Q: The target is an Asp23/Gls24 family envelope stress response protein from Williamsia, possibly just one domain of it: MSSDAEVADAVVAATTSVPGVTGLNSGRFGEVATYTAGRRIVGVRLQEFSGEVHIEVDLSRNVMDTADAVRAAAEKASGRTITVIVEDVTVADPPPGEIADHDAVVGTQDPPGLAAADGDR

The starting binder is a nanobody, numbered sequentially along its chain: DVQLVESGGGLVQAGGSLGLSCAASGTIANANSAGWYRQAPGKQREMVATSLRGGITLYADSAKGRFTISRDNAKNTVYLQMNSLKPEDTAVYYCNYKDLDEDGKVRNYWGQGTQVTVSS

Structure prediction before any mutation:
């Protein structure tokens, strides 16, 4: 069996991999955490067969879909029944490197019709 | 001060295979996850596969059974083997490492992206 610290780390990694999650949240009073040797793991509270994950989410995606995906991922990672609490929402900026017409350009050109030199890539 | 170097993209016929790799510089060994995301024109960036700390892997439904993520922590490198490629897999593929700051906010490290084009 994995320790609570190992389980909490797995839950954090699974939760943050879900698109739309911008962070973990320690609750209104900082009370939601798991403590390990030398670390405080924000936003995860574990019980023997259950746990809570408190998250912040991006408004650009459906909040309920994000929460459902987090629950599924956290349950897979922990083997426990997970309750997801959405504590805050954000309006996220696009990730760096996101380009609306990327398939039309190999590399960094903006104008249509200018081919990059072959082998430049 | 983390830099990511992606390689392996290109043009392939449907049914073919490609392997992607992403080498990270710096001390990213404590990352919570390392993975691959893709973005087709006009669509939001989506997760393809993620290798979590602790050895768990997550796959999008569209990738499951065809793609395999693996990780070499000694080389700070994450790989994506893509088999049985379909035209709908055409996208820019981005490698991504994530960790958390002390306040619990996600920090993302993204590569430049590598184009994968699957012709019919």
């Amino acid at each position: 069996m994995s320790s609570d610290a190992e389980v909490a780390d797995a839950v954090v990694a699974a939760t943050t991999s879900v698109p739309g999650v911008t962070g973990l949240n320690s609750g209104r009073f900082g009370e939601v955490a798991t403590y390990t040797a030398g670390r405080r793991i924000v936003g995860v509270r574990l019980q023997e067969f259950s746990g809570e994950v408190h998250i912040e989410v991006d408004l650009s995606r459906n909040v309920m879909d994000t929460a459902d995906a987090v629950r599924a991922a956290a349950e897979k990672a922990s083997g426990r029944t997970i309750t997801v609490i959405v504590e805050d929402v954000t309006v996220a900026d696009p990730p760096p490197g996101e380009i609306a017409d990327h398939d039309a350009v190999v590399g960094t050109q903006d104008p249509p019709g200018l081919a990059a030199a072959d082998g430049d890539r | 001060d983390v830099q990511l170097v992606e390689s392996g993209g290109g043009l392939v016929q449907a049914g073919g295979s490609l392997g992607l790799s992403c080498a990270a510089s710096g001390t990213i060994a404590n990352a919570n996850s390392a993975g691959w995301y893709r973005q087709a024109p006009g669509k939001q960036r989506e997760m393809v596969a993620t290798s979590l700390r602790g050895g768990i892997t997550l796959y999008a439904d569209s990738a499951k059974g065809r793609f395999t993520i693996s990780r070499d922590n000694a080389k700070n490198t994450v790989y994506l083997q893509m088999n049985s490629l379909k035209p709908e897999d055409t996208a820019v593929y981005y490698c991504n490492y994530k960790d958390l700051d002390e306040d619990g906010k996600v920090r993302n490290y993204w590569g430049q992206g590598t184009q994968v084009t699957v012709s019919s």

Where do they meet?

A: The nanobody covers a helical target surface including V12, A13, A14, T16, S17, K76 and A77, and its CDR3 pairs with the target strand from T22 to L24. All structures and binding outcomes here are computed, not measured.

Q: Does D101L tend to improve or spoil binding?

A: It is predicted to improve it, and becomes the running best. Neither side chain at this CDR3 position holds a steady target contact, but the neighboring binder L100 now reaches target L24, so the benefit may be indirect.

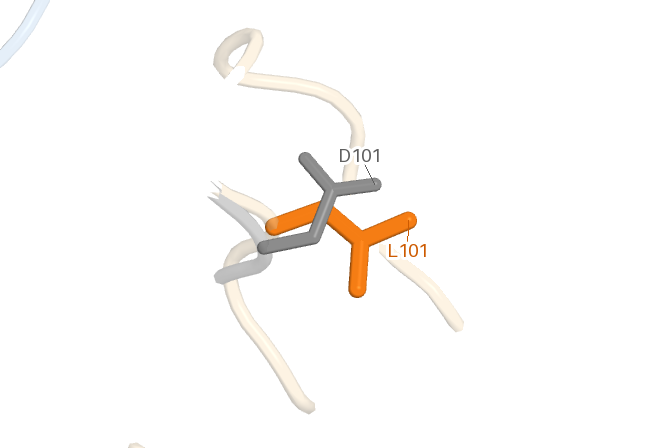
D101L, with the old side chain gray and the new orange; target residues, blue in close-ups, are too distant to appear. Each close-up shows one of several predicted models, with close polar atoms joined by dashes; some don't hold up in repeat predictions, and the text doesn't count them.

Q: How does K98R/D103S compare with the running best?

A: It falls far short in predicted affinity. In CDR3, K98 rests against target T16, whereas arginine meets S17 and hydrogen-bonds to the backbone of T16 and V18. Binder position 103 only grazes the target either way. The pose shifts, perhaps to accommodate the larger arginine, but neither replacement is tested alone.

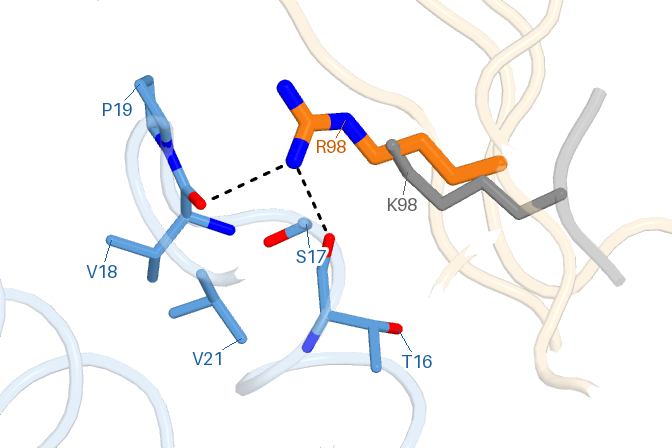
K98R beside target T16, S17 and V18.

Q: Would R53L/V106P give me a better binder?

A: No, a worse one, by prediction. Leucine removes a CDR2 charge near the like-charged target R39. In CDR3, proline keeps valine's contact with target T16 but loses both the packing and the backbone hydrogen bond with T22. Proline has no amide hydrogen to donate, a plausible cause, though the replacements come together.

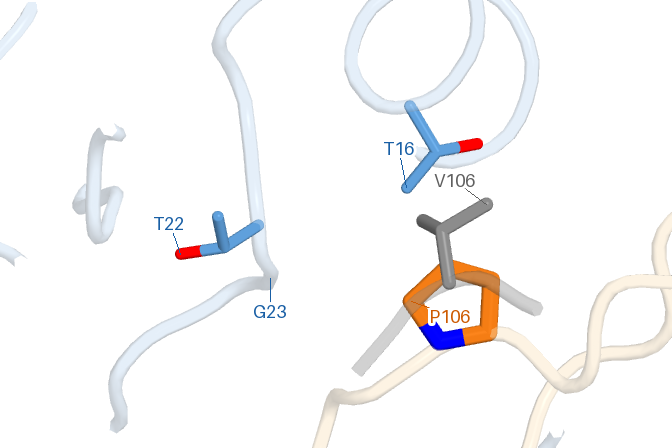
V106P beside target T16, T22 and G23.

Q: Consider N32Q. Does it raise, lower or preserve binding?

A: It raises predicted binding and is carried forward. In CDR1, asparagine has no steady contact, while glutamine, one methylene longer, lies against target V12. That reach may outweigh the hydrogen bond that binder Y37 loses to the target S17 backbone as the pose shifts.

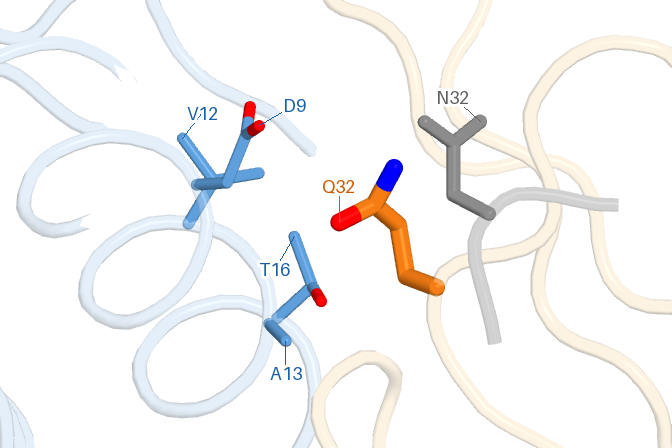
N32Q beside target V12 and A13.

Q: Does L100Y help or hurt?

A: It is expected to hurt. The CDR3 leucine sits against target L24; tyrosine instead meets V12 and hydrogen-bonds to the V42 backbone, in a different pose. The new bond apparently cannot make up for the leucine-to-leucine fit.

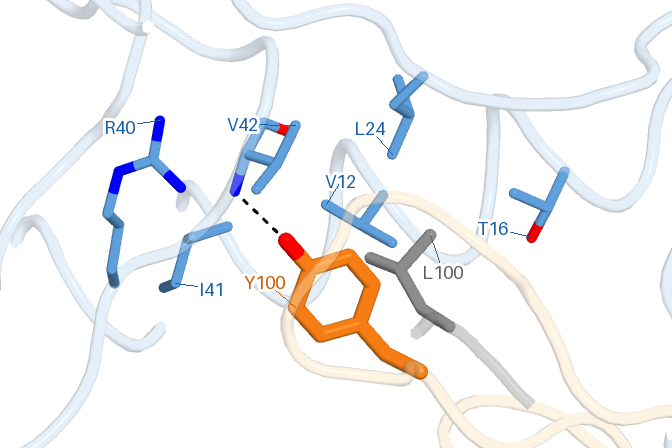
L100Y among target V12, L24 and V42.

Q: How does K98H measure up?

A: Its modelled affinity is far below the running best. Lysine only brushes target T16 here, while histidine presses against it and the pose shifts. A short, rigid ring may suit this spot less than a flexible chain, although the contacts do not explain so large a loss.

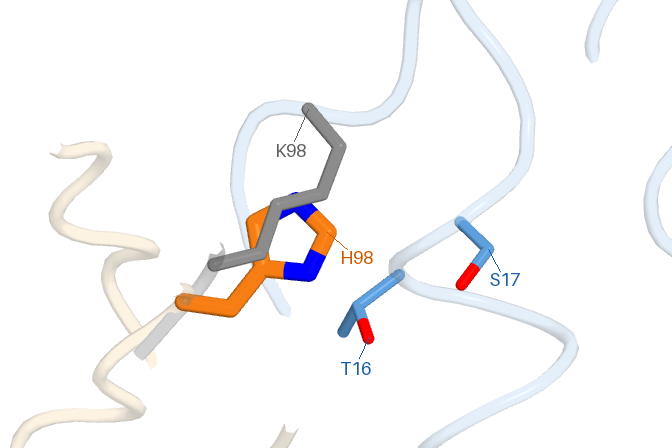
K98H beside target T16 and S17.

Q: Would ordering L100F get me a better binder?

A: No, the prediction is a far worse one. Phenylalanine trades target L24 for V12 and T16, and binder Q32 loses V12. As with tyrosine, the ring seems to fit only by moving the nanobody.

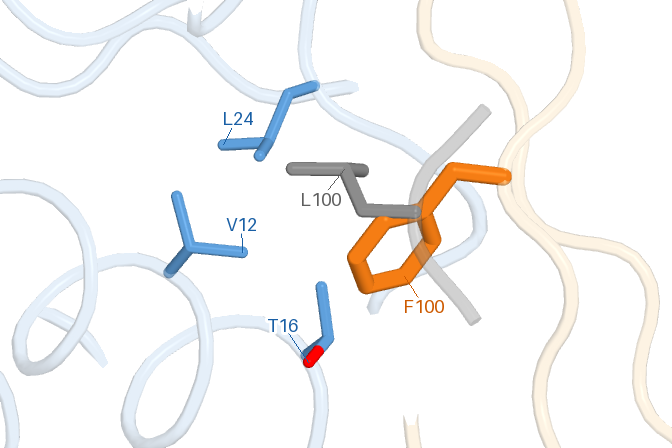
L100F among target V12, T16 and L24.

Q: Consider K105R/N108Q. What happens to binding?

A: Predicted binding rises, and both CDR3 replacements join the running best. K105's salt bridge with target E56 gives way to arginine skimming T22 and G23, while binder position 108 has no steady contact before or after. Elsewhere, binder Y37 gains target P19, binder L58 gains target K76, and binder K98 hydrogen-bonds to the target S17 backbone. Better overall seating may be the reason, but neither replacement can be credited separately.

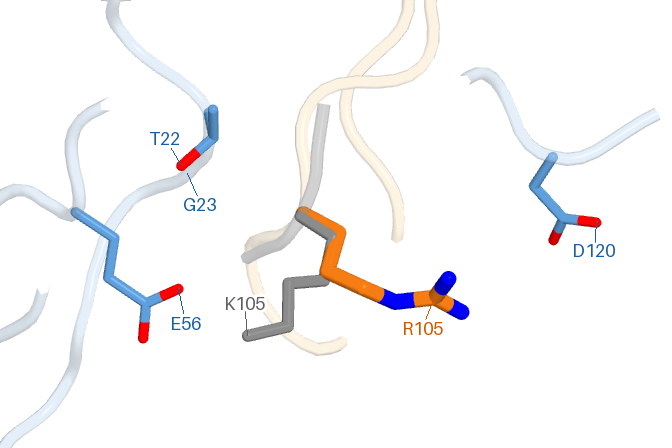
K105R near target T22, G23 and E56.

Q: Does L100I tend to improve or spoil binding?

A: It is predicted to spoil it badly. Isoleucine contacts target T16 instead of L24, the pose shifts, and CDR2 loses its hold on target A14 through L52, A77 through I56 and K76 through L58. Isoleucine is leucine's size but branches nearer the backbone, so shape appears to matter here.

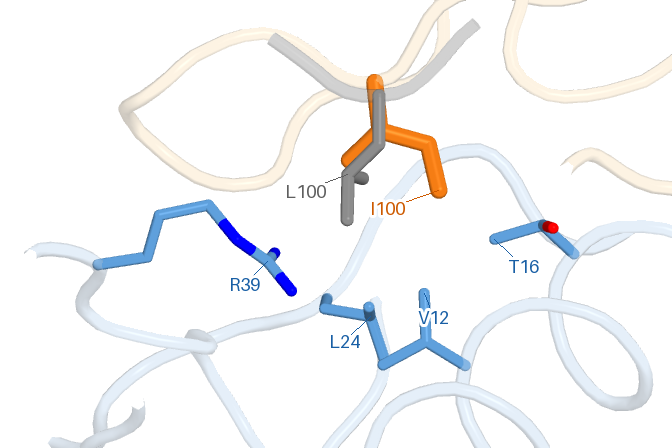
L100I near target T16 and L24.

Q: How does I56L/D103S compare with the running best?

A: It matches it closely in predicted affinity, so the running best stays. The CDR2 leucine keeps isoleucine's contact with target A77 and adds K76, while binder position 103 still just grazes target L24. This tolerance of D103S suggests that K98R caused the earlier loss.

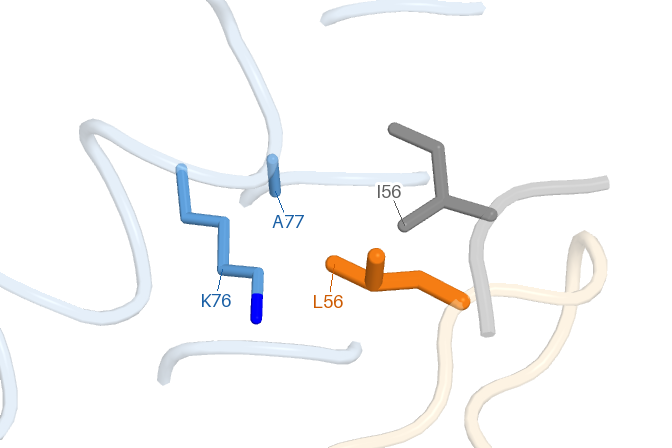
I56L beside target K76 and A77.

Q: Would L52I be a better binder?

A: No, it is modelled as much worse. This CDR2 leucine covers target A13 and A14, but isoleucine reaches only A13. The pose shifts, and binder I56, L58 and K98 lose their target contacts at A77, K76 and S17. Small alanines leave a shallow surface that leucine's branching probably fits better.

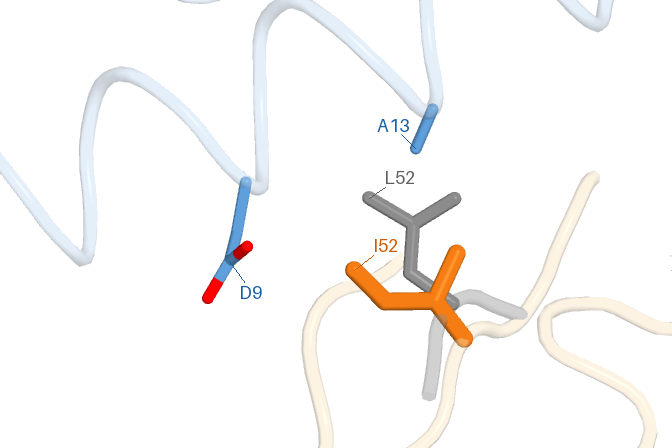
L52I near target D9 and A13, with the old binder laid onto the new pose.

Q: Consider R107Q. Does it raise, lower or preserve binding?

A: It preserves predicted binding and is not adopted. Neither residue at this CDR3 position contacts the target steadily, so the charge seems dispensable. Binder Q32 picks up target A13 without evident benefit.

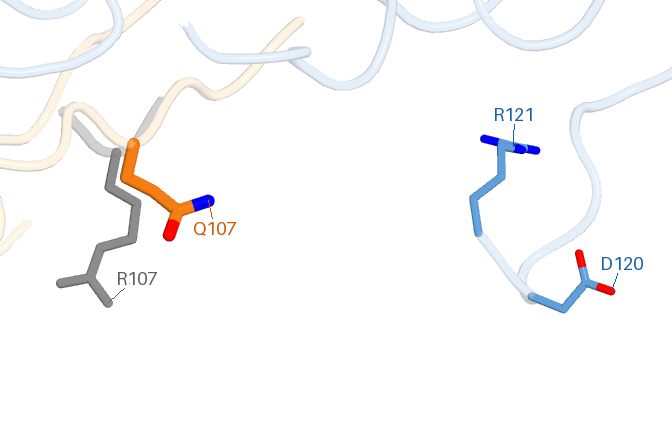
R107Q near target D120 and R121.

Q: Does L58Y improve or spoil things?

A: It is expected to spoil binding severely. The CDR2 leucine lies against target K76, whose long chain offers a nonpolar surface, whereas tyrosine hardly reaches A77. Binder I56 also loses target A77, and binder K98 its bond to target S17. The ring may be too bulky here.

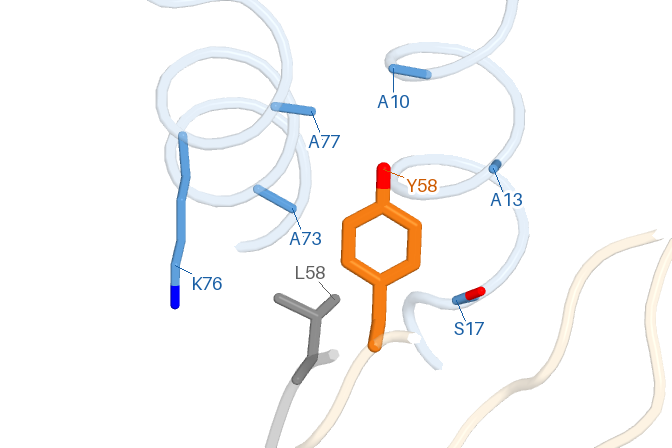
L58Y near target S17, K76 and A77.

Q: Where does V106D/Q108N stand against the running best?

A: Far behind in predicted affinity. No reliable pose emerges, so the new contacts are unknown. Binder position 108 merely returns to its original asparagine, making V106D the likelier cause: it puts a charge where valine nestles against target T16 and T22.

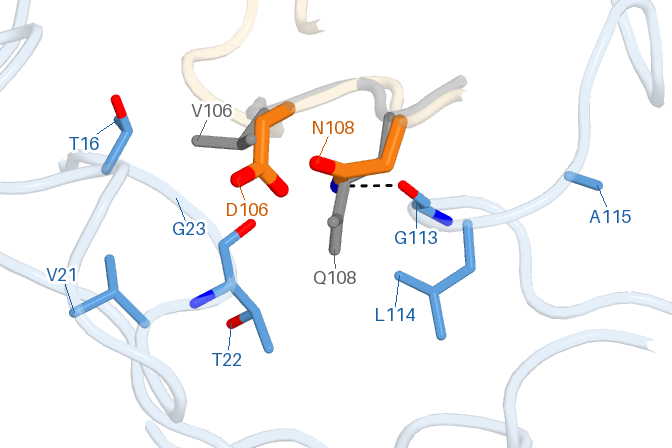
V106D/Q108N, with target T16, T22 and G23 drawn.

Q: Would ordering L101H give me a better binder?

A: No, an equivalent one by prediction, so leucine stays. The pose shifts, but histidine, like leucine, has no steady target contact. Perhaps the earlier gain came from removing aspartate more than from adding leucine.

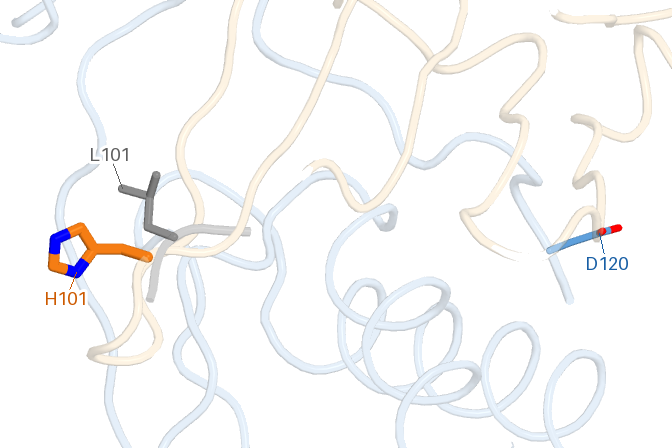
L101H near target D120.

Q: Consider R53W. What does it do to binding?

A: It lowers predicted binding sharply. The CDR2 arginine brushes target A13, and tryptophan finds no steady contact. The pose shifts, and binder L52, I56 and L58 let go of target A14, A77 and K76, suggesting that the large ring unsettles the loop.

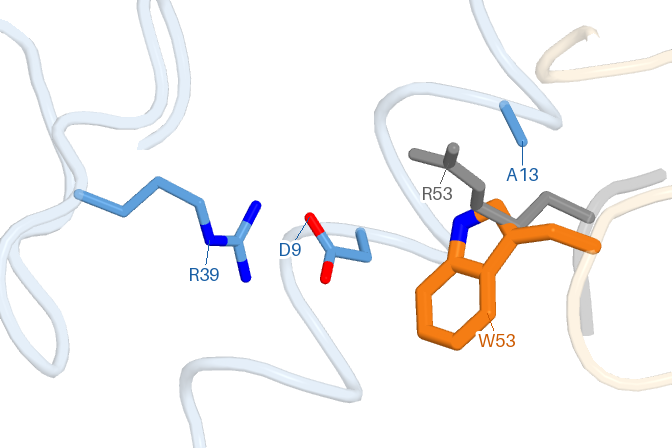
R53W near target D9, A13 and R39.

Q: Does N30A/L100I tend to help or harm?

A: It is predicted to harm binding greatly. Position 30 in CDR1 has no steady contact as either residue. Binder I100 again takes target T16 in place of L24, with the same CDR2 losses. L100I alone is enough for such a drop, and N30A does not rescue it.

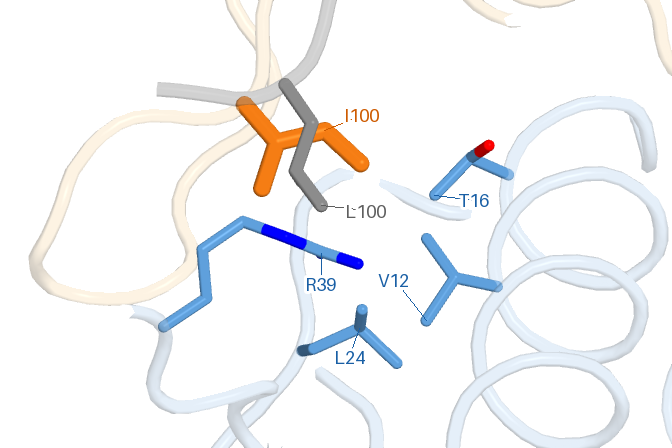
L100I near target V12, T16 and L24.

Q: Which design is best overall?

A: The one carrying N32Q/D101L/K105R/N108Q, predicted to bind far better than the start, with a confidently modelled interface: DVQLVESGGGLVQAGGSLGLSCAASGTIANAQSAGWYRQAPGKQREMVATSLRGGITLYADSAKGRFTISRDNAKNTVYLQMNSLKPEDTAVYYCNYKDLLEDGRVRQYWGQGTQVTVSS

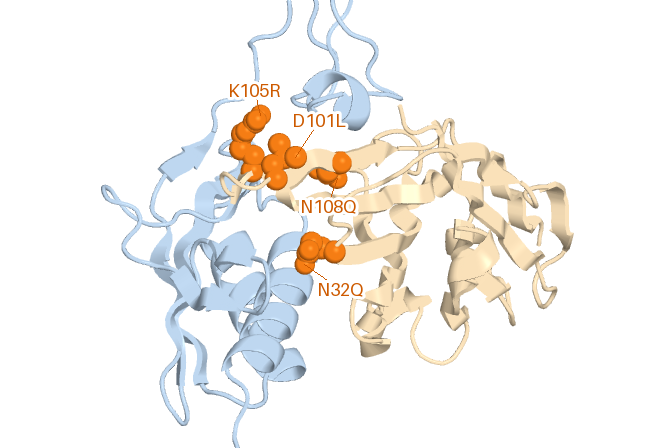
The final complex, target pale blue and binder pale orange, with side chains that differ from the start as orange spheres.

Q: What does this target want from a binder?

A: The predictions favor closely fitting aliphatic side chains: binder L52 on target A13 and A14, isoleucine or leucine at binder 56 on target A77, binder L58 on target K76, and binder L100 on target L24. They favor binder V106 against target T16 and T22, with the backbones of binder G104 and V106 bonded to target L24 and T22. Binder Q32 reaches target V12, binder Y37 rests on target P19, and binder K98 bonds to the target S17 backbone.

Binder positions 103 and 107 look tolerant, as does 101 once its aspartate is gone. The predictions disfavor the aromatic rings tried at binder 53, 58, 98 and 100, and isoleucine at 52 or 100. Arginine at 98 and proline or aspartate at 106 also look best avoided, though each appears only alongside another replacement.